User: A lone tryptophan sits in the largely helical binding site on the bacterial flagellar secretion chaperone FliS. Here are that target and an 81-residue minibinder designed against it.

Target: MNHQSALDTYRRDSIENAPPLKLVRMLYQGAIRFLDRAMACEAKDPRSQFVHWLDRADAIVSELRVSLEKSHAPEVSDNLEQLYLFCESEMQRAMNERDPSTLPAVRKVLSQLLEAWTLIEVRQSKGQ

Starting binder: MSKERVEKLREAMEEFLEELLKEYEENKDNKENSKKFELYILTVMAFRAKLQLAEETNDKELYEEVAKQFEKFVKKYYKER

A model of the two together, with the target as the first chain:
């Protein structure tokens, strides 16, 4: 009877007091927005906001990763963790080296995952 | 890894996602089954994201990993139906 949902990939106590799938979607959208702002900067210019926006995108992805719940949906959570670690690693390297070359790949990963969460959120709303 | 192999695997993932989405819609009134299909859809979409990453970074090891994960997942799915 107690059936797990898509949100079981995240710990409930880490995503408190909001509609769970809406919060996940908003975090993805925020990370992508900050990533886009960073990509619009001149990365090699130390006066630009490149590092500022990328650091904020990185922080959101880190929060998504540490909020994962491995015990309820380990197969999906393990794969998401691997993808988040890639994104974090590339964003941190991009900040340190002022090299935006892999950020489009990071954006594509986040966008494809956002598509998945959005699809489920919409269908849950309609199925109510 | 060849462009052809990546495209064939992506097509297989998309075809399987279509099947999962069909089953999800057919099971909307059964909350136990609809939640199960939500997790299956998320799993396969994560595989698709991993494949895209392998393609973008030319990472043969990641490609082989996700190909094995997807094949095992699909076999398990049809064995348990």
């Amino acid at each position: 009877m107690n059936h797990q949902s898509a949100l079981d990939t995240y710990r409930r106590d880490s995503i408190e007091n909001a509609p769970p799938l809406k919060l996940v979607r908003m975090l993805y959208q925020g990370a992508i927005r900050f990533l886009d702002r960073a990509m619009a900067c001149e990365a090699k210019d130390p006066r630009s906001q490149f590092v500022h926006w990328l650091d904020r995108a990185d922080a959101i992805v880190s929060e998504l990763r540490v909020s994962l719940e491995k015990s309820h949906a380990p197969e999906v959570s393990d794969n998401l963790e691997q993808l988040y670690l890639f994104c974090e690693s590339e964003m941190q390297r991009a900040m340190n080296e002022r090299d935006p070359s892999t950020l489009p790949a990071v954006r594509k990963v986040l966008s494809q995952l956002l598509e998945a969460w959005t699809l489920i959120e919409v269908r849950q709303s309609k199925g109510q | 890894m060849s462009k052809e192999r990546v495209e064939k695997l992506r097509e297989a993932m998309e075809e399987f996602l279509e099947e999962l989405l069909k089953e999800y819609e057919e099971n909307k009134d059964n909350k136990e089954n609809s939640k199960k299909f939500e997790l299956y859809i998320l799993t396969v979409m994560a595989f698709r994201a991993k494949l895209q990453l392998a393609e973008e970074t030319n990472d043969k090891e990641l490609y082989e990993e996700v190909a094995k994960q997807f094949e095992k997942f699909v076999k398990k799915y049809y064995k348990e139906r």

How are edits to the binder judged?

Model: Every verdict on binding comes from evaluating the interface in a predicted structure, so structures and outcomes alike are computed, not measured. Each round compares one edit with the current lead, initially the starting binder. Edited residues belong to the binder, and their contact partners to the target.

User: The first round puts leucine in place of Ala49, which rests against the target's Leu83 from the binder's second helix. What happens?

Model: The modelled interaction gets far weaker, and the edit is dropped. No reliable bound arrangement emerges. Leucine suits a hydrophobic neighbor chemically, but there is probably too little room for it here.

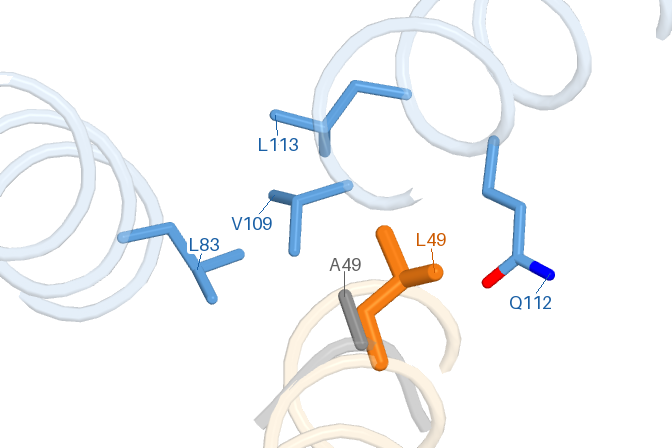
Leucine in place of Ala49 near Leu83, Val109, Gln112 and Leu113, with the old side chain gray, the new one orange and target residues blue. Each close-up shows one of several predicted models, with close polar atoms joined by dashes; the text goes by what most predictions agree on, which may be fewer bonds.

User: What about isoleucine in place of Lys28, a loop residue that only grazes the target's Gly127?

Model: This edit is computed to be favorable and gives a new lead. Isoleucine settles against Gly127, although the binder's Leu21 loses touch with Leu119. Glycine leaves its backbone exposed, and a compact nonpolar group may cover it better than a flexible, charged one.

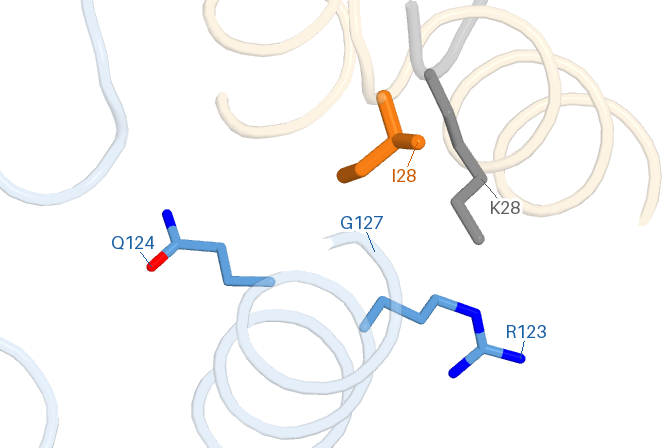
Isoleucine in place of Lys28, with Arg123, Gln124 and Gly127.

User: And isoleucine in place of Thr43, which lies against the target's Glu75 from the second helix?

Model: The prediction is strongly unfavorable, so threonine stays. The variant has no dependable docking position. Replacing a hydroxyl with a larger hydrocarbon group may crowd Glu75 or cut its carboxylate off from water.

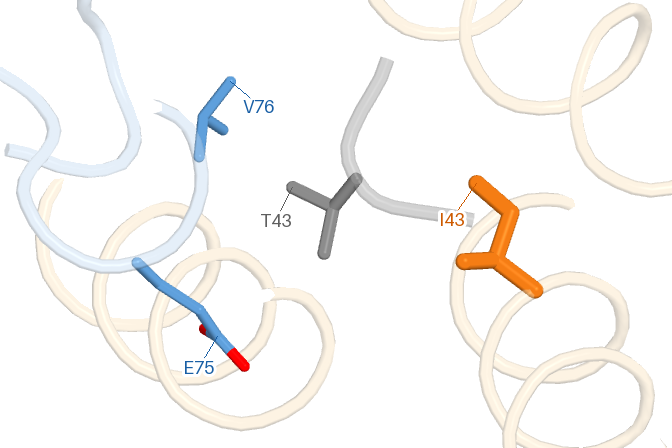
Isoleucine in place of Thr43, overlaid on the earlier design's pose, with Glu75 and Val76.

User: Back in the loop, Ile28 sits against Gly127. How does glutamate in place of Ile28 fare?

Model: The modelled interaction gets weaker, and isoleucine is kept. Glutamate hardly reaches Gly127, much like the original lysine. Since both charges do less well than isoleucine, nonpolar contact seems to be what this position rewards.

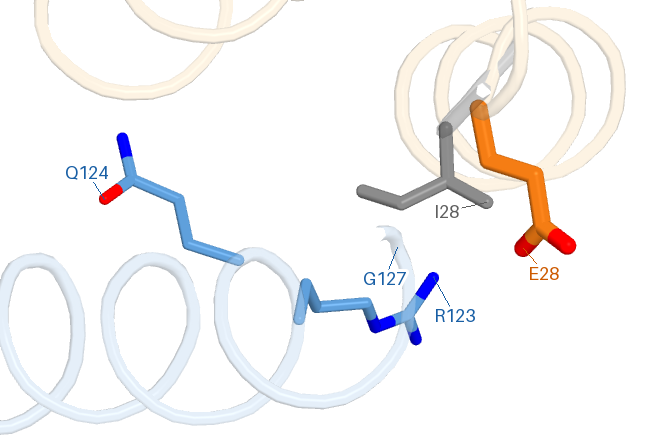
Glutamate in place of Ile28, with Arg123, Gln124 and Gly127.

User: The binder's Glu38, in the second helix, hydrogen-bonds to Ser5, Gln124 and the backbone of Ala6, and leans on Ile120. What does leucine in place of Glu38 do?

Model: It is computed to be very unfavorable and is discarded. Leucine only rests against Gln124. Its side chain cannot accept hydrogen bonds, so the likely cost is a polar link joining the binder to both ends of the target chain.

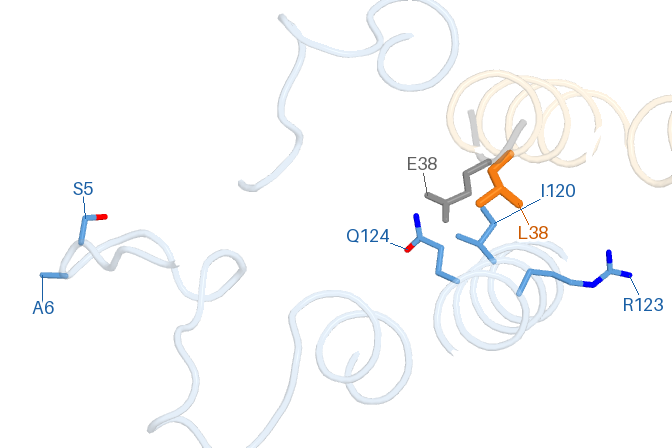
Leucine in place of Glu38, with Ser5, Ala6, Ile120, Arg123 and Gln124.

User: In the first helix, Tyr24 lies against the target's Arg123. Does phenylalanine in place of Tyr24 matter?

Model: Yes, the modelled interaction weakens, so tyrosine remains. Phenylalanine touches Ile120 and Gln124 as well as Arg123, but the binder's Lys35, Lys50 and Thr57 lose contacts with Ser5, Asn79 and Phe86, respectively. The hydroxyl may suit this partly polar edge, though the contacts do not establish why.

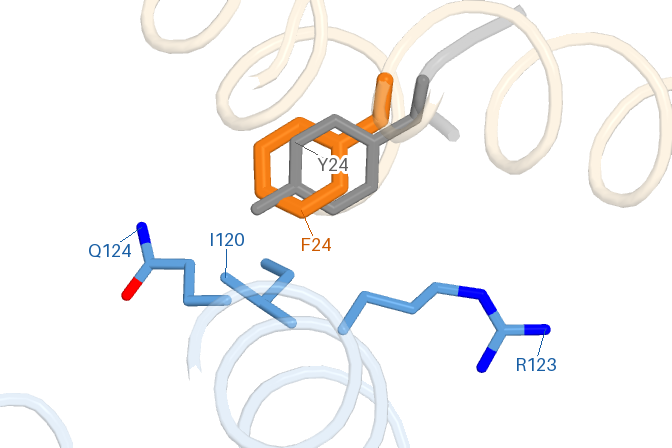
Phenylalanine in place of Tyr24, with Ile120, Arg123 and Gln124.

User: Next is valine in place of Ala46, a second-helix residue that just brushes the target's Asn79, Leu83 and Leu113.

Model: Predicted binding is about the same, and the current lead stands. Valine fits against Val76, Asn79 and Leu80, while the binder's Phe47 loses Asn79 and its Ala49 loses Leu83. The gains and losses plausibly cancel.

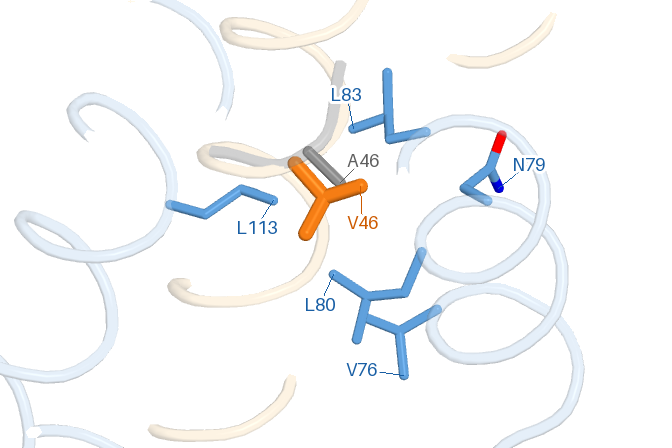
Valine in place of Ala46, with Val76, Asn79, Leu80, Leu83 and Leu113.

User: Glu25, in the first helix, forms a salt bridge with the target's Arg123. What follows from arginine in place of Glu25?

Model: A much weaker modelled interaction follows, and glutamate is retained. The new arginine puts its positive charge close to Arg123. Turning an attraction into a repulsion is the likely cause.

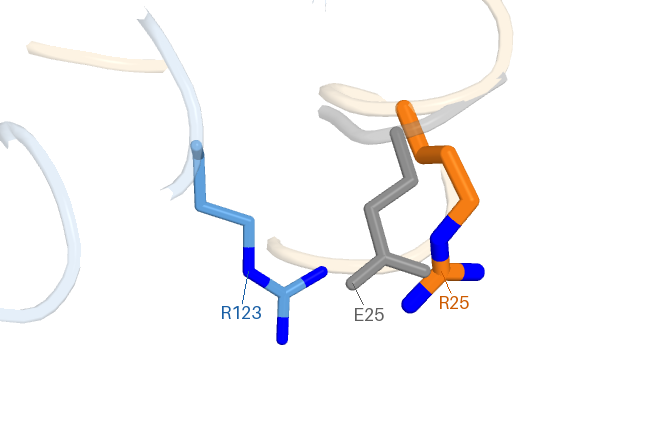
Arginine in place of Glu25, with Arg123.

User: How about tyrosine in place of Met45, which lies across the target's Glu115 and Ala116 from the second helix?

Model: The modelled interaction gets stronger, and this variant becomes the current lead. Tyrosine keeps both contacts and adds a hydrogen bond to Glu115. Elsewhere, the binder's Leu39 gains Val76 and its Ile28 now meets Arg123. An uncharged side chain that can both pack and donate a hydrogen bond seems to suit this spot.

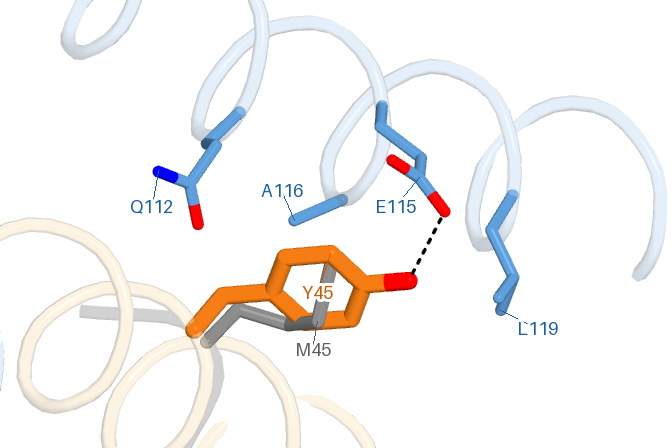
Tyrosine in place of Met45, with Gln112, Glu115, Ala116 and Leu119.

User: Ala46 still only skims Asn79, Leu83 and Leu113. What does glutamine in place of Ala46 bring?

Model: The computed effect is unfavorable, so alanine stays. Glutamine hydrogen-bonds to Asn79 and the backbone of Val76 and touches Leu80, but the binder's Leu39 loses Ala73 and Val76, and its Phe47 loses Asn79. A space that tolerates valine may be too tight or too nonpolar for a longer amide.

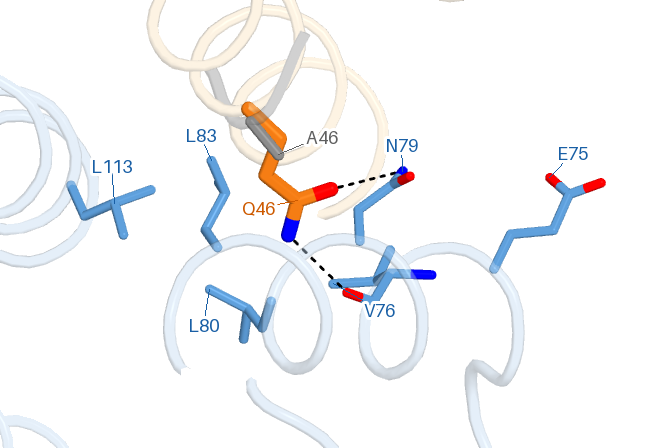
Glutamine in place of Ala46, with Val76, Asn79, Leu80 and Leu83.

User: What about glutamine in place of Leu39, the second-helix residue resting on the target's Ala73 and Val76?

Model: Little changes in the modelled interaction, and the edit is not adopted. Glutamine holds on to Ala73 but not Val76. That suggests this position's hydrophobic contact with Val76 contributes little.

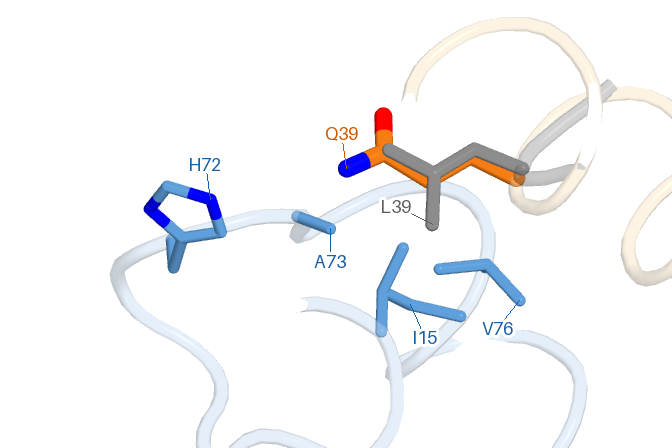
Glutamine in place of Leu39, with His72, Ala73 and Val76.

User: Farther along that helix, Thr57 has no consistent target contact in the current lead. And lysine in place of Thr57?

Model: The edit is computed to be neutral, so threonine stays. Lysine reaches the target's Glu90 and forms a salt bridge. At the rim of an interface, water competes for both charges, which may explain the lack of benefit.

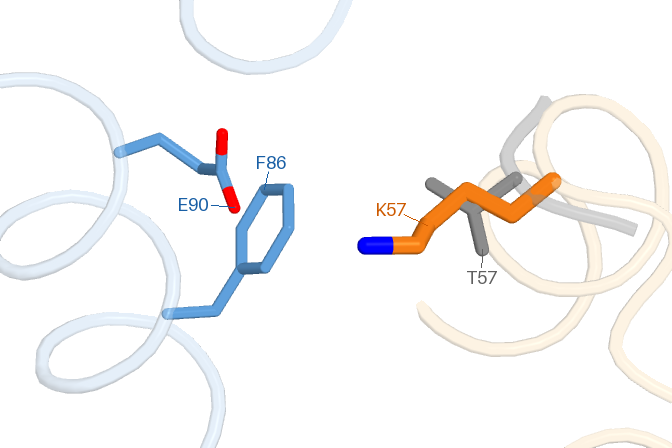
Lysine in place of Thr57, with Phe86 and Glu90.

User: The binder's Tyr45 hydrogen-bonds to Glu115 and covers it and Ala116. How does arginine in place of Tyr45 compare?

Model: The modelled interaction weakens sharply, and tyrosine is kept. Arginine forms a salt bridge with Glu115 and still touches Ala116, so the contacts alone do not explain the drop. One possibility is that a second positive charge sits poorly beside the binder's Arg48, which already pairs with Glu115.

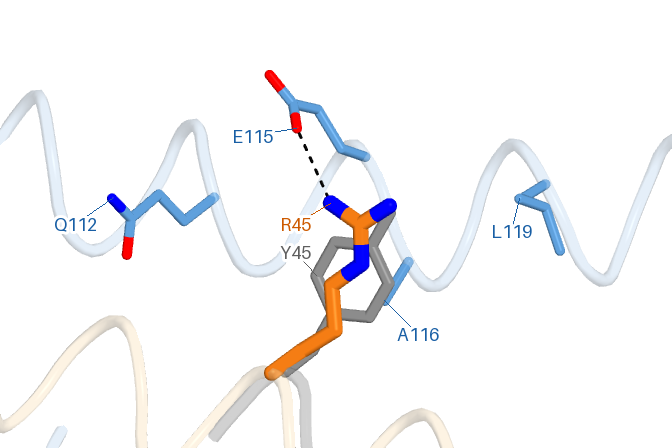
Arginine in place of Tyr45, with Gln112, Glu115, Ala116 and Leu119.

User: From the third helix, Gln69 hydrogen-bonds to the target's Asn79. What happens with glutamate in place of Gln69?

Model: Predicted binding holds roughly level, and the current lead is unchanged. Glutamate makes only glancing contact with Asn79. The lost hydrogen bond appears dispensable, or may be offset by one that the binder's Glu38 regains with Ser5.

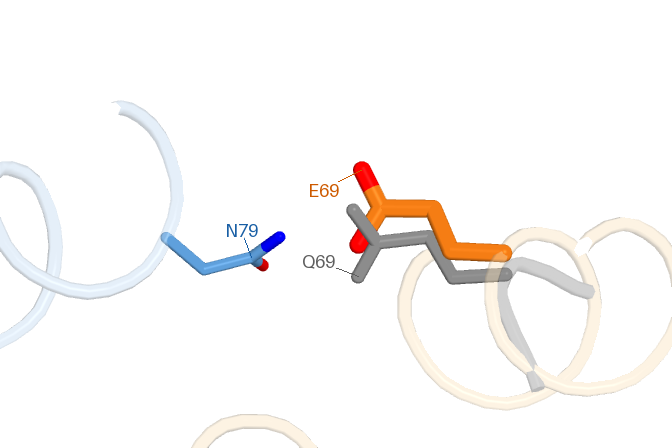
Glutamate in place of Gln69, with Asn79.

User: In the same helix, Phe73 sits against the target's Glu75. What about tyrosine in place of Phe73?

Model: The modelled interaction is essentially unaltered, so phenylalanine remains. Tyrosine lies against Glu75 too. The ring presumably supplies the contact, with the hydroxyl finding no target partner.

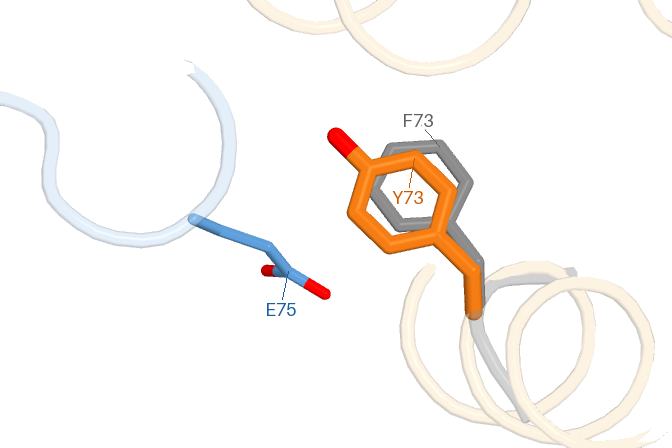
Tyrosine in place of Phe73, with Glu75.

User: Arg48, in the second helix, has a salt bridge to the target's Glu115 and a hydrogen bond to Gln112. What does glutamine in place of Arg48 do?

Model: It makes no clear computed difference and is not carried forward. Glutamine gives up the salt bridge but hydrogen-bonds to Gln112 and nestles against it. The binder's Tyr45 also gains Gln112, and its Glu65 hydrogen-bonds to Gln82, which may compensate.

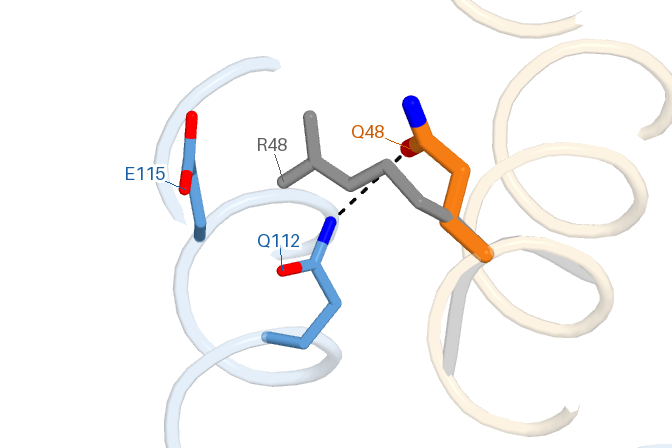
Glutamine in place of Arg48, with Gln112 and Glu115.

User: Now consider asparagine in place of Tyr45, whose partners are still Glu115 and Ala116.

Model: The modelled interaction is about as strong as before, and tyrosine stays. Asparagine hydrogen-bonds to Gln112, including its backbone, and touches Ala116. Apparently neither the ring nor the bond to Glu115 is essential. Tyrosine and asparagine are both uncharged hydrogen-bond donors, which may be their advantage over methionine and arginine.

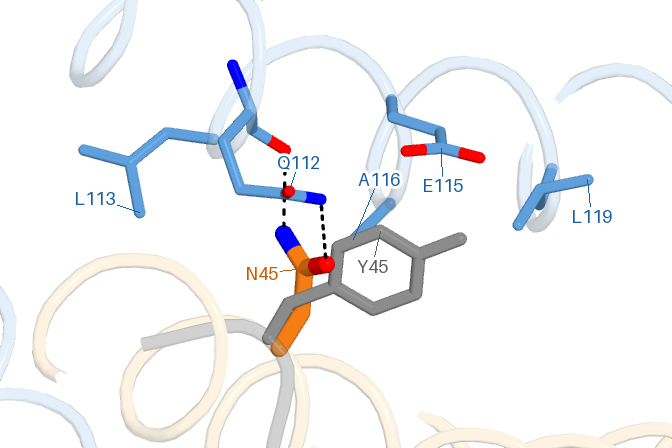
Asparagine in place of Tyr45, with Gln112, Glu115 and Ala116.

User: What comes of serine in place of Gln52, which leans on the target's Lys108 from the second helix?

Model: The prediction barely moves, leaving the current lead in place. Serine keeps the Lys108 contact and hydrogen-bonds to Gln112, while the binder's Arg48 loses its bonds to Gln112 and Glu115. This looks like an even trade among polar contacts.

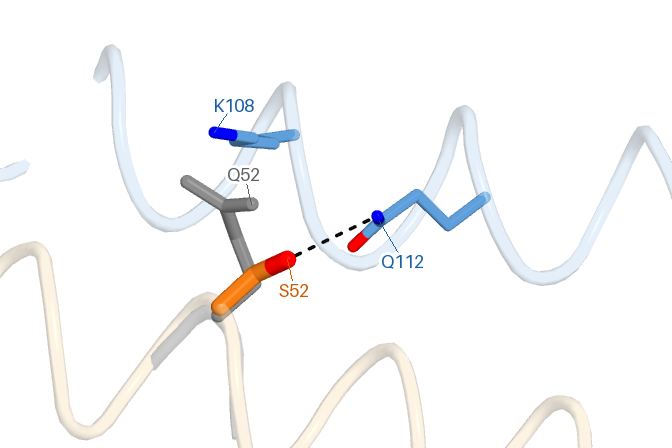
Serine in place of Gln52, with Lys108 and Gln112.

User: And lysine in place of Arg48, which in the current lead bonds to Gln112 and Glu115?

Model: The computed result is neither favorable nor unfavorable, so arginine is retained. Lysine simply rests against Gln112, making neither bond. Together with the glutamine result, this suggests that the salt bridge to Glu115 is optional.

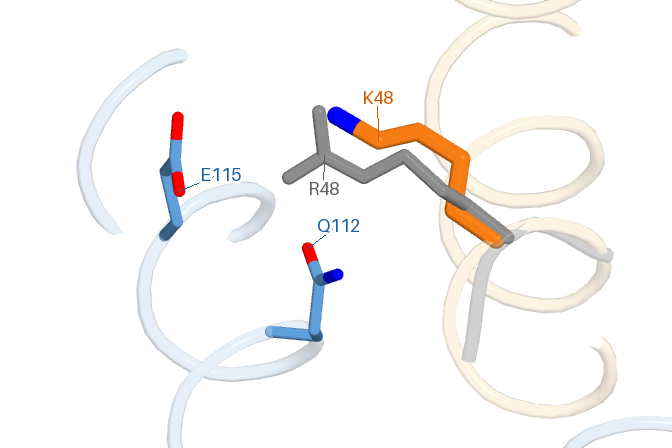
Lysine in place of Arg48, with Gln112 and Glu115.

User: Which design is best overall, and what does this target want from a binder?

Model: The best carries isoleucine in place of Lys28 and tyrosine in place of Met45. Its modelled interaction is far stronger than the starting binder's, and its interface is predicted with confidence.

Final binder: MSKERVEKLREAMEEFLEELLKEYEENIDNKENSKKFELYILTVYAFRAKLQLAEETNDKELYEEVAKQFEKFVKKYYKER

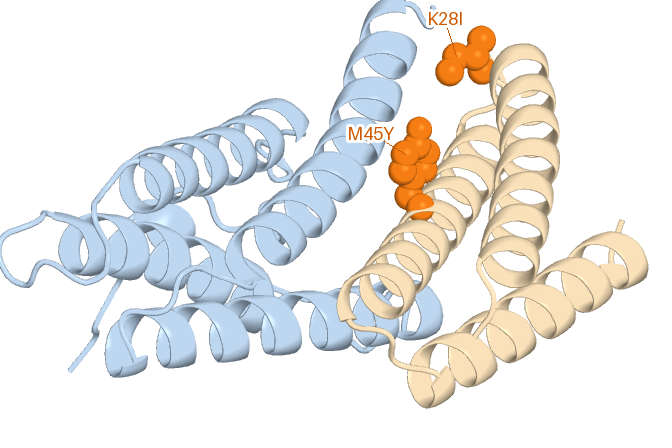
The final complex, with the target pale blue, the binder pale orange and side chains that differ from the start as orange spheres.

The predictions favor a binder that lays its second helix along the target's helices. Near the target's Arg123 and Gln124, they favor glutamate at binder positions 25 and 38, tyrosine at 24 and nonpolar isoleucine at 28. Position 45 does best with an uncharged hydrogen-bond donor beside the target's Gln112, Glu115 and Ala116. The middle of the helix favors small residues: threonine at 43, alanine or valine at 46, and alanine at 49. The binder's Leu42 on Trp117, Lys50 on Asn79 and Gln82, Leu53 on Phe86 and Glu56 on Lys108 also form part of the interface, though no edit tests them.

Binder positions 39, 48, 52, 57, 69 and 73 tolerate the alternatives tried, without predicted gain. The predictions argue against bulkier hydrophobic residues at 43 and 49, glutamine at 46, arginine at 25 or 45, a charge at 28, and stripping the polar groups from 24 or 38.